# Reading a nanobody interface on an RNA phosphodiesterase

A methionine sits near the end of a helix in the RNA 2',3'-cyclic phosphodiesterase from Marinobacter, offering both a flexible, greasy side chain and a backbone open to hydrogen bonding. What should a nanobody set against it and its neighbours?

Target: MPRVFIGLELPETVKRPLLDLRQRIAGARWQSAGQLHLTLRFIGAVDGQQLALLRAALAGLPVAPFDLVVSRTGSFGNPEHPRNLWAGVAAEPALMTLHDEISGRLAMVGWPAEARRFRPHITLARFGREAGSVAGFIEQHRGLALEPFMVDRVSLFESNQTPEGSCYTVIGRFPLAGGLPEDSAG

Starting nanobody: QVQLQESGGGLVQAGGSLRLSCAASERSISNYNMGWFRQGPGKEREFAAAINASGSSTYYADSVKGRFTISRDNDKNTVYLQMNSLKPDDTAVYYCAAIGLRYDSSGYRREVDVYWGQGTQVTVSS

Predicted structure:
Amino acid sequence: MPRVFIGLELPETVKRPLLDLRQRIAGARWQSAGQLHLTLRFIGAVDGQQLALLRAALAGLPVAPFDLVVSRTGSFGNPEHPRNLWAGVAAEPALMTLHDEISGRLAMVGWPAEARRFRPHITLARFGREAGSVAGFIEQHRGLALEPFMVDRVSLFESNQTPEGSCYTVIGRFPLAGGLPEDSAG
Amino acid sequence: QVQLQESGGGLVQAGGSLRLSCAASERSISNYNMGWFRQGPGKEREFAAAINASGSSTYYADSVKGRFTISRDNDKNTVYLQMNSLKPDDTAVYYCAAIGLRYDSSGYRREVDVYWGQGTQVTVSS
């Protein structure tokens, strides 16, 4: 059964500057270009009927396309003993509206709202045991602000584990209101 | 297992009305959230409307808000979609879905079971 999540694909104009932030930090496992994304909602393992339901729930989202700015870096919890390092986004009401619309549809079709507050972010690195501090990294990049990019669709990702780590494949793309349809990922 | 059969589709002029029915058999739908979904020509199946098990909460896609009303009738084990002010863009095969939740032995994990009907065609002419 495929494991899936709902998120935003990032353009090269966002990915390249984020990849350029990579540096040596003890214990860091930096995300590759193919791993960089913004998660809207984790789902987990689904069968074929559940997948059809998810695809149907994501079609026809009533949010107009909007610009999003990647800004600042951070870590959840203690930056001296991090589990992750992320890039954030500037406050954007349309992103929160999009997340809320998806969550409302999901709750009606069997995936209740997550208990945690939505904190939009792009994971840059994950940490295992003996993680080094990220406090210096966060301070060094406190002024991070990339060029805006347009969010014009939502993507359904399949997550697979490979010997090289997690591999994400887009298995569906869902245009926002007024966005142009794109070819489905194969 | 829940078995679902839609009915009430047909050809209607723009501005007209139809009422779809989704009759359930083999099991009561009283503990299921119920939904209507539609698939237009060349389009993905998409959400239209849903109603929770108790009937206390409904949710509509923006494209149908104010024009469509979902309801359920406990005595008839049936869910309805009243469609008013129909537009050519409403042309689609309409599917009913029953959505069941199950908790695992820990009581915290949920599983989602989905049962689909076979669909009923709605065609709106200009």

Every structure and outcome here is a prediction, with no laboratory measurement behind it. Numbering runs sequentially along each chain, without an antibody scheme.

The methionine is the target's Met108. The nanobody's CDR1 and CDR2 meet it, the framework covers a helix carrying the target's Leu53 and Ala56, and CDR3 reaches the target's Gly110–Trp111–Pro112 loop. Each design edits the current lead, initially this starting nanobody.

## Ser57 to Asn, Ile99 to Val

In which direction do these edits push binding?

Prediction: downward.

In the lead, CDR2's Ser57 grazes the target's Met108, while CDR3's Ile99 packs against the target's Leu53 and Val109. Valine is a carbon shorter and may fill that hydrophobic space less well, but the variant has no reliable pose to check.

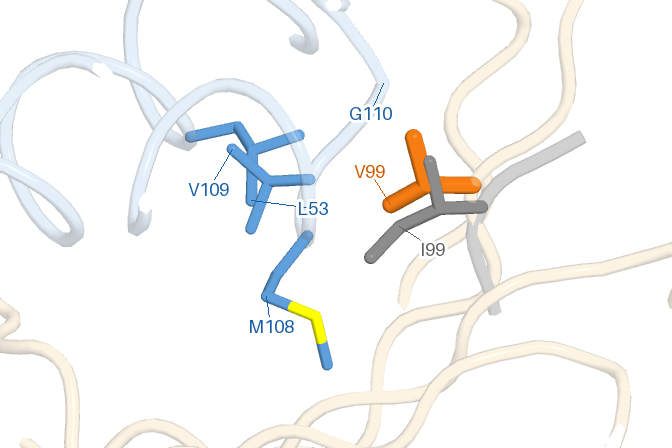
Ile99 to Val near the target's Leu53 and Val109, with the old side chain gray, the new one orange and target residues blue. Each close-up shows one of several predicted models, with close polar atoms joined by dashes; the description keeps to bonds found in a majority of the models.

## Ile99 to Phe, Arg110 to Tyr

Suppose we can afford only variants that improve binding. Does this one qualify?

Prediction: it doesn't; binding goes down.

A ring may crowd the space that Ile99 fills, and tyrosine replaces a CDR3 arginine resting on the target's Pro112. Again the pose is uncertain, so neither explanation can be tested.

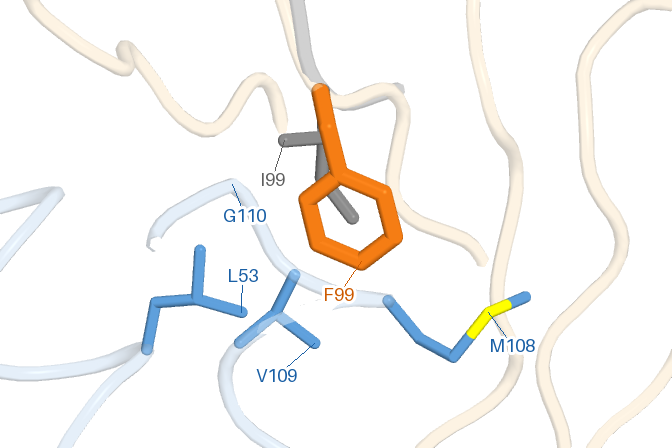
Ile99 to Phe, laid onto the earlier pose, near the target's Leu53 and Val109.

## Asn33 to Val, Arg110 to Ser

With these edits, would the binder hold the target more firmly?

Prediction: no, far less firmly.

CDR1's Asn33 hydrogen-bonds to the backbone of the target's Met108, which a valine side chain cannot do. Serine also gives up the reach of the binder's Arg110. Either loss could matter, though no trustworthy pose emerges.

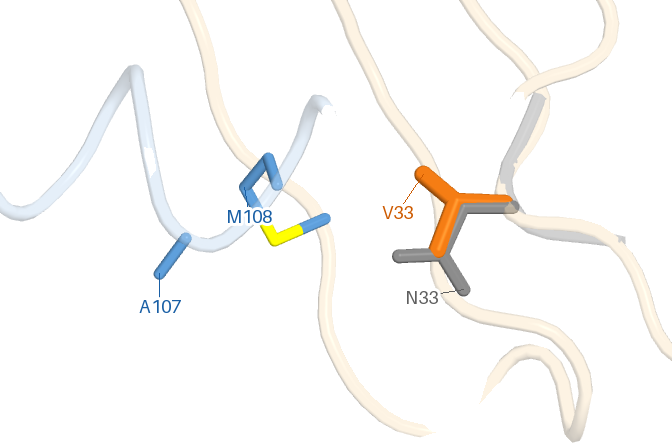
Asn33 to Val, laid onto the earlier pose, beside the target's Ala107 and Met108.

## Leu101 to Ile, Glu111 to Pro

Is the binder improved by these CDR3 edits?

Prediction: it appears so, and this design becomes the current lead.

Ile101 packs on the target's Gly110 as leucine did. Glu111 had no lasting contact, but proline packs against the target's Leu53, Gly110 and Trp111. Its backbone also hydrogen-bonds to the target's Gln50, taking over from the binder's Val112. A compact, rigid ring plausibly suits this nonpolar patch, although the edits share the credit.

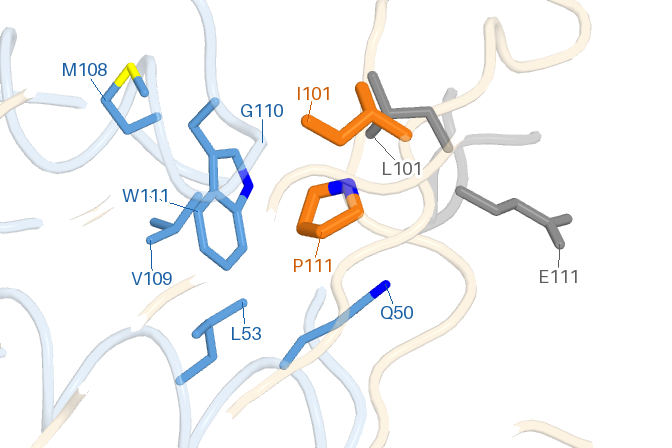
Glu111 to Pro and Leu101 to Ile near the target's Gln50, Leu53, Gly110 and Trp111, with the old binder laid onto the new pose.

## Thr58 to Ile, Ile101 to Phe

Which way does binding move with this pair?

Prediction: downward.

CDR2's position 58 only brushes the target's Met108 with either residue. Phe101 keeps the contact with the target's Gly110 and adds Val109, but the binder's Arg109 leaves the target's Pro112. The ring may gain its contact by displacing part of CDR3.

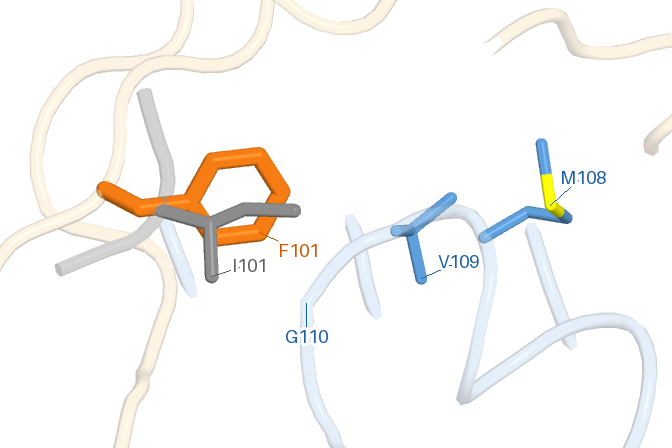
Ile101 to Phe beside the target's Met108, Val109 and Gly110.

## Asn31 to Thr, Tyr103 to Arg

On a budget reserved for better binders, does this design qualify?

Prediction: it qualifies; binding goes up, and we have a new lead.

Neither position 31 in CDR1 nor 103 in CDR3 touches the target steadily, before or after. The contacts do not explain this gain.

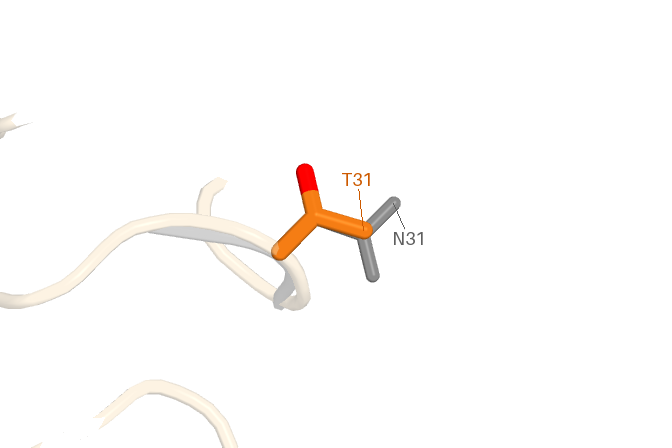
Asn31 to Thr, with no target residue close enough to draw.

## Ile51 to Val, Val112 to Pro

Would these edits tighten the binder's hold?

Prediction: no, they loosen it greatly.

CDR2's position 51 stays at the fringe of the target's Met108. The binder's Val112 only skimmed the target's Gln50; proline there makes a backbone hydrogen bond to it and packs on the target's Gly110 and Trp111. However, the binder's Pro111 loses its own bond to Gln50, and framework Phe47 leaves the target's Arg105. The adjacent prolines may compete for one site.

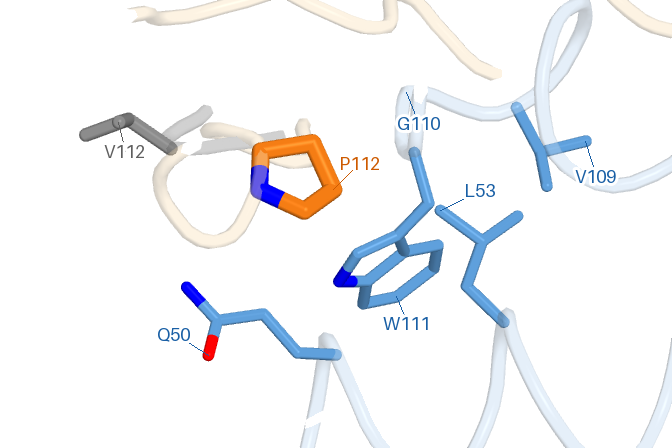
Val112 to Pro near the target's Gln50, Gly110 and Trp111.

## Ile101 to Leu, Pro111 to Glu

Does restoring these two starting residues improve the binder?

Prediction: it appears not; binding worsens sharply.

Leu101 now hardly reaches the target's Gly110, and Glu111 merely grazes the target's Gln50, abandoning proline's packing. The binder's Val112 recovers its old contacts, apparently without compensating. This supports the Ile101–Pro111 pair but does not separate its members.

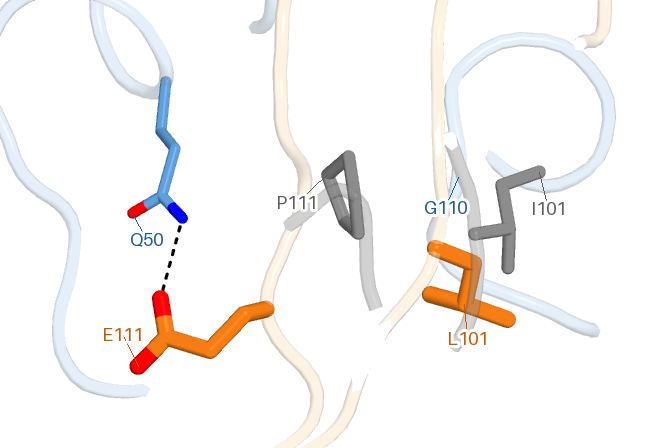
Pro111 to Glu and Ile101 to Leu near the target's Gln50 and Gly110, with the old binder laid onto the new pose.

## Ile101 to Val, Arg110 to Thr

Where do these edits send binding?

Prediction: downward.

Val101 still packs on the target's Gly110. In the current lead, the binder's Arg110 hydrogen-bonds to the backbone of the target's Ala45, on a strand. Threonine only brushes the target's Gln50 and Gly110, so its shorter reach is a likely contributor.

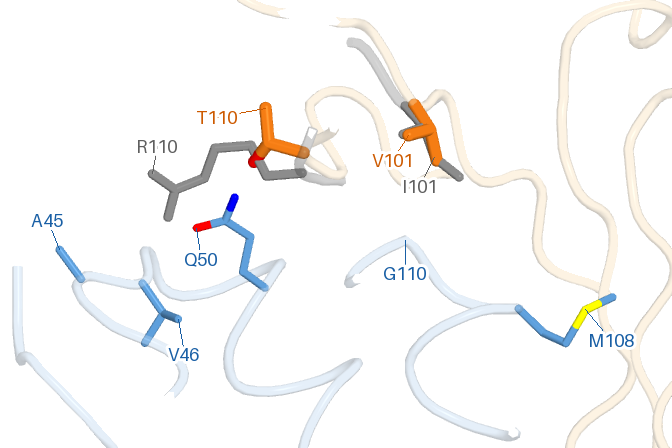
Arg110 to Thr and Ile101 to Val near the target's Ala45, Gln50 and Gly110.

## Arg109 to Pro, Val112 to Thr

If we pay only for gains, does this pair make the cut?

Prediction: it does; binding rises, and this design takes the lead.

The binder's Pro109 rests on the target's Pro112, as arginine did, and Thr112 stays at the edge of the target's Gln50. Unchanged contacts leave the gain unexplained. Proline might stiffen CDR3, or threonine might suit a polar edge.

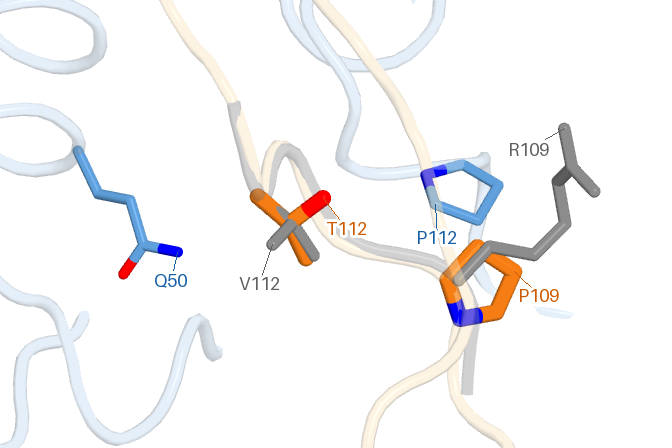
Arg109 to Pro and Val112 to Thr near the target's Pro112 and Gln50.

## Ala50 to Pro, Tyr59 to Glu

Would the binder grip more firmly with these CDR2 edits?

Prediction: no, much less firmly.

Tyr59 lies along the target's helix, hydrogen-bonding to Glu101 and packing on it, Gly104, Arg105 and Met108. Glutamate keeps only Met108 and brings negative charge toward the target's Glu101. Pro50 touches Met108 as alanine did, but the binder's Asn33 loses its hydrogen bond. Charge repulsion or a backbone strained by proline could be responsible.

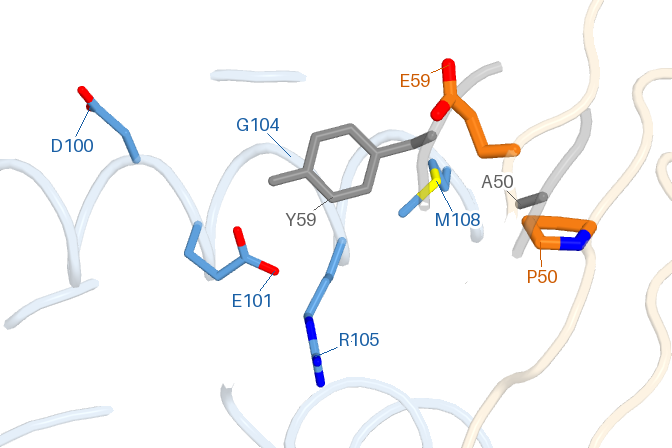
Tyr59 to Glu and Ala50 to Pro near the target's Glu101, Gly104, Arg105 and Met108.

## Ile101 to Tyr, Pro111 to Val

Do these edits make a better binder?

Prediction: it appears not; binding falls steeply.

Tyr101 still meets the target's Gly110. Val111 preserves the backbone bond to the target's Gln50 and packing on Gly110 and Trp111, but misses Leu53. The binder's Val114 also loses its backbone bond to the target's Gln49. Hydrophobicity alone may not replace proline's shape, though the bulky tyrosine could also be at fault.

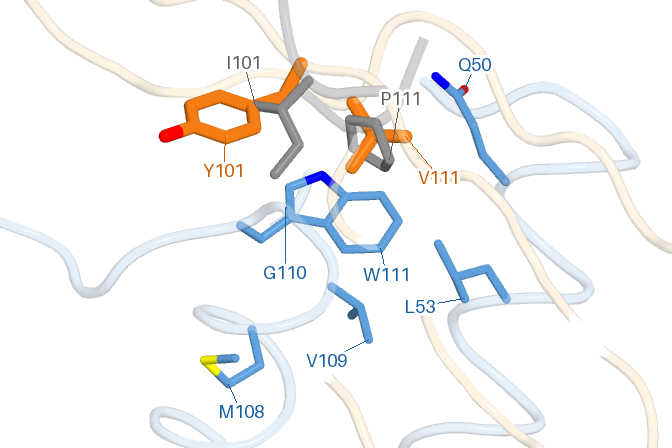
Pro111 to Val and Ile101 to Tyr near the target's Gln50, Leu53, Gly110 and Trp111.

## Ser57 to His, Pro111 to Tyr

In which direction does this pair push binding?

Prediction: far downward.

His57 packs on the target's Met108, which serine only grazed. Tyr111, however, gives up proline's contacts and just skims the target's Gln50, while the binder's Arg110 and Val114 lose their hydrogen bonds. Tyrosine seems too large for proline's niche, unsettling the loop around it.

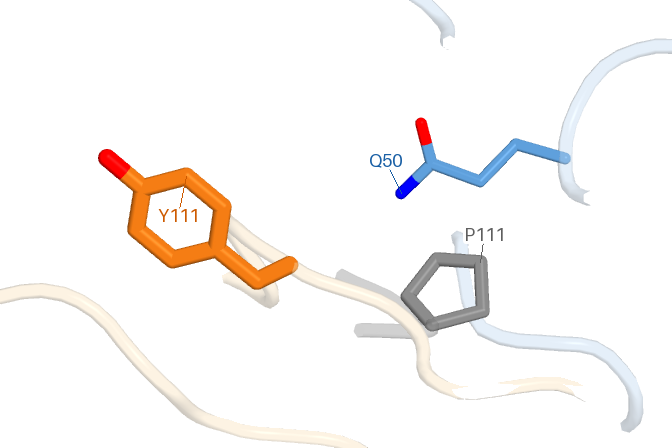
Pro111 to Tyr near the target's Gln50, with the old binder laid onto the new pose.

## Pro109 to Arg, Pro111 to Asp

With funds only for stronger binders, does this design qualify?

Prediction: it doesn't; binding drops a long way.

Arg109 keeps the contact with the target's Pro112, adds Trp111 and hydrogen-bonds to the backbone of Gly110. Asp111 hydrogen-bonds to the target's Gln50 but loses proline's packing. Again the binder's Arg110 and Val114 lose their bonds. New polar contacts apparently cannot repay the lost nonpolar fit and rigidity.

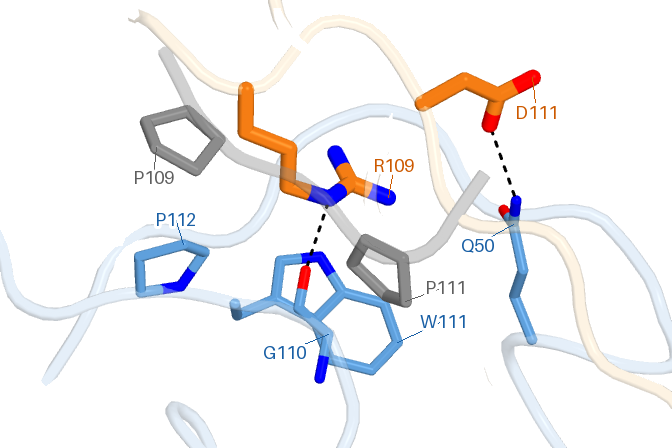
Pro111 to Asp and Pro109 to Arg near the target's Gln50, Gly110, Trp111 and Pro112, with the old binder laid onto the new pose.

## Ala50 to Thr, Tyr59 to Ser

Would this pair give the binder a firmer hold?

Prediction: no, about as firm as before, so the lead stands.

Of tyrosine's partners, Ser59 retains only the target's Met108. Thr50 trades alanine's packing on Met108 for a hydrogen bond to its backbone, while the binder's Asn33 loses that bond. Framework Phe37 and Phe47 gain contacts with the target's Val109. This rearrangement may offset the losses, so Tyr59 is evidently replaceable in some settings.

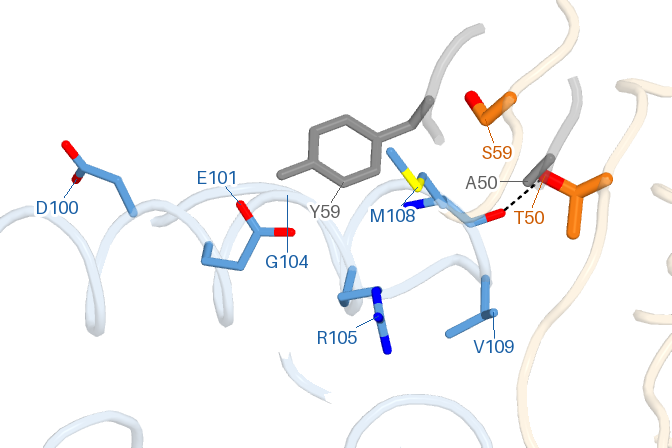
Tyr59 to Ser and Ala50 to Thr near the target's Glu101, Arg105, Met108 and Val109.

## Tyr108 to Leu, Thr112 to Asn

Is the binder improved by this CDR3 pair?

Prediction: it appears not; binding worsens.

The binder's Tyr108 packs on the target's Pro112, whereas leucine finds no steady partner. Asn112 remains marginal to the target's Gln50. Aromatic rings often stack well against proline, making that lost contact the likelier cause.

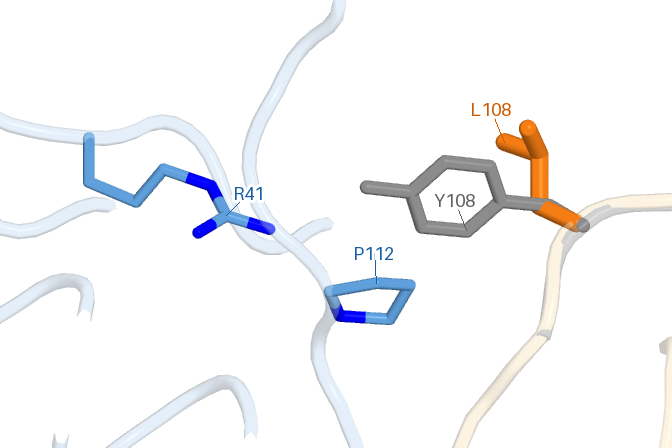
Tyr108 to Leu near the target's Arg41 and Pro112.

## What does this target want?

The best design carries Asn31 to Thr, Leu101 to Ile, Tyr103 to Arg, Arg109 to Pro, Glu111 to Pro and Val112 to Thr. It has a confidently modelled interface and is predicted to bind far better than the start.

Final nanobody: QVQLQESGGGLVQAGGSLRLSCAASERSISTYNMGWFRQGPGKEREFAAAINASGSSTYYADSVKGRFTISRDNDKNTVYLQMNSLKPDDTAVYYCAAIGIRRDSSGYPRPTDVYWGQGTQVTVSS

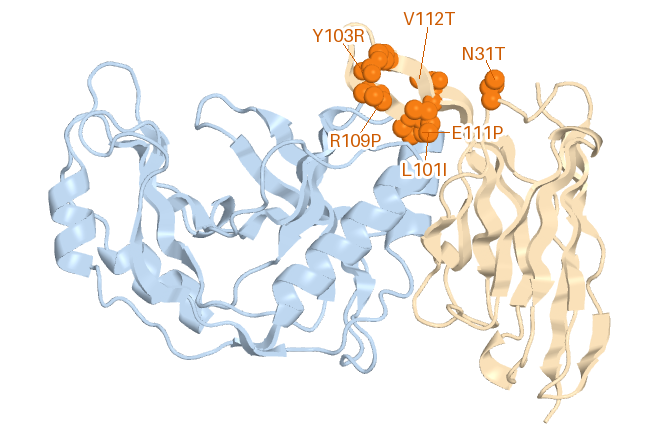
The final complex, with the target pale blue, the binder pale orange and side chains that differ from the start as orange spheres.

The predictions favor a compact, nonpolar CDR3 core: Ile99 against the target's Leu53 and Val109, Ile101 on its Gly110, and Pro111 between its Leu53 and Trp111, with a backbone bond to Gln50. Around that core, they favor Tyr108 and Pro109 against the target's Pro112, and a long hydrogen-bond donor, Arg110, reaching the backbone of the target's Ile43 and Ala45. Framework aromatics Phe37, Phe47 and Trp116, never edited, cover the target's Leu53–Ala56 helix.

At the target's Met108, the predictions favor nearby packing plus a donor to its backbone, supplied by Asn33 alongside Ala50 and Tyr59, or about equally by Thr50 with Ser59.

With the caution that every edit came paired, they argue against replacing the binder's Pro111 or shortening its Arg110, and against rings at binder positions 99 or 101, proline at 50 or 112, and an acid at 59 facing the target's Glu101.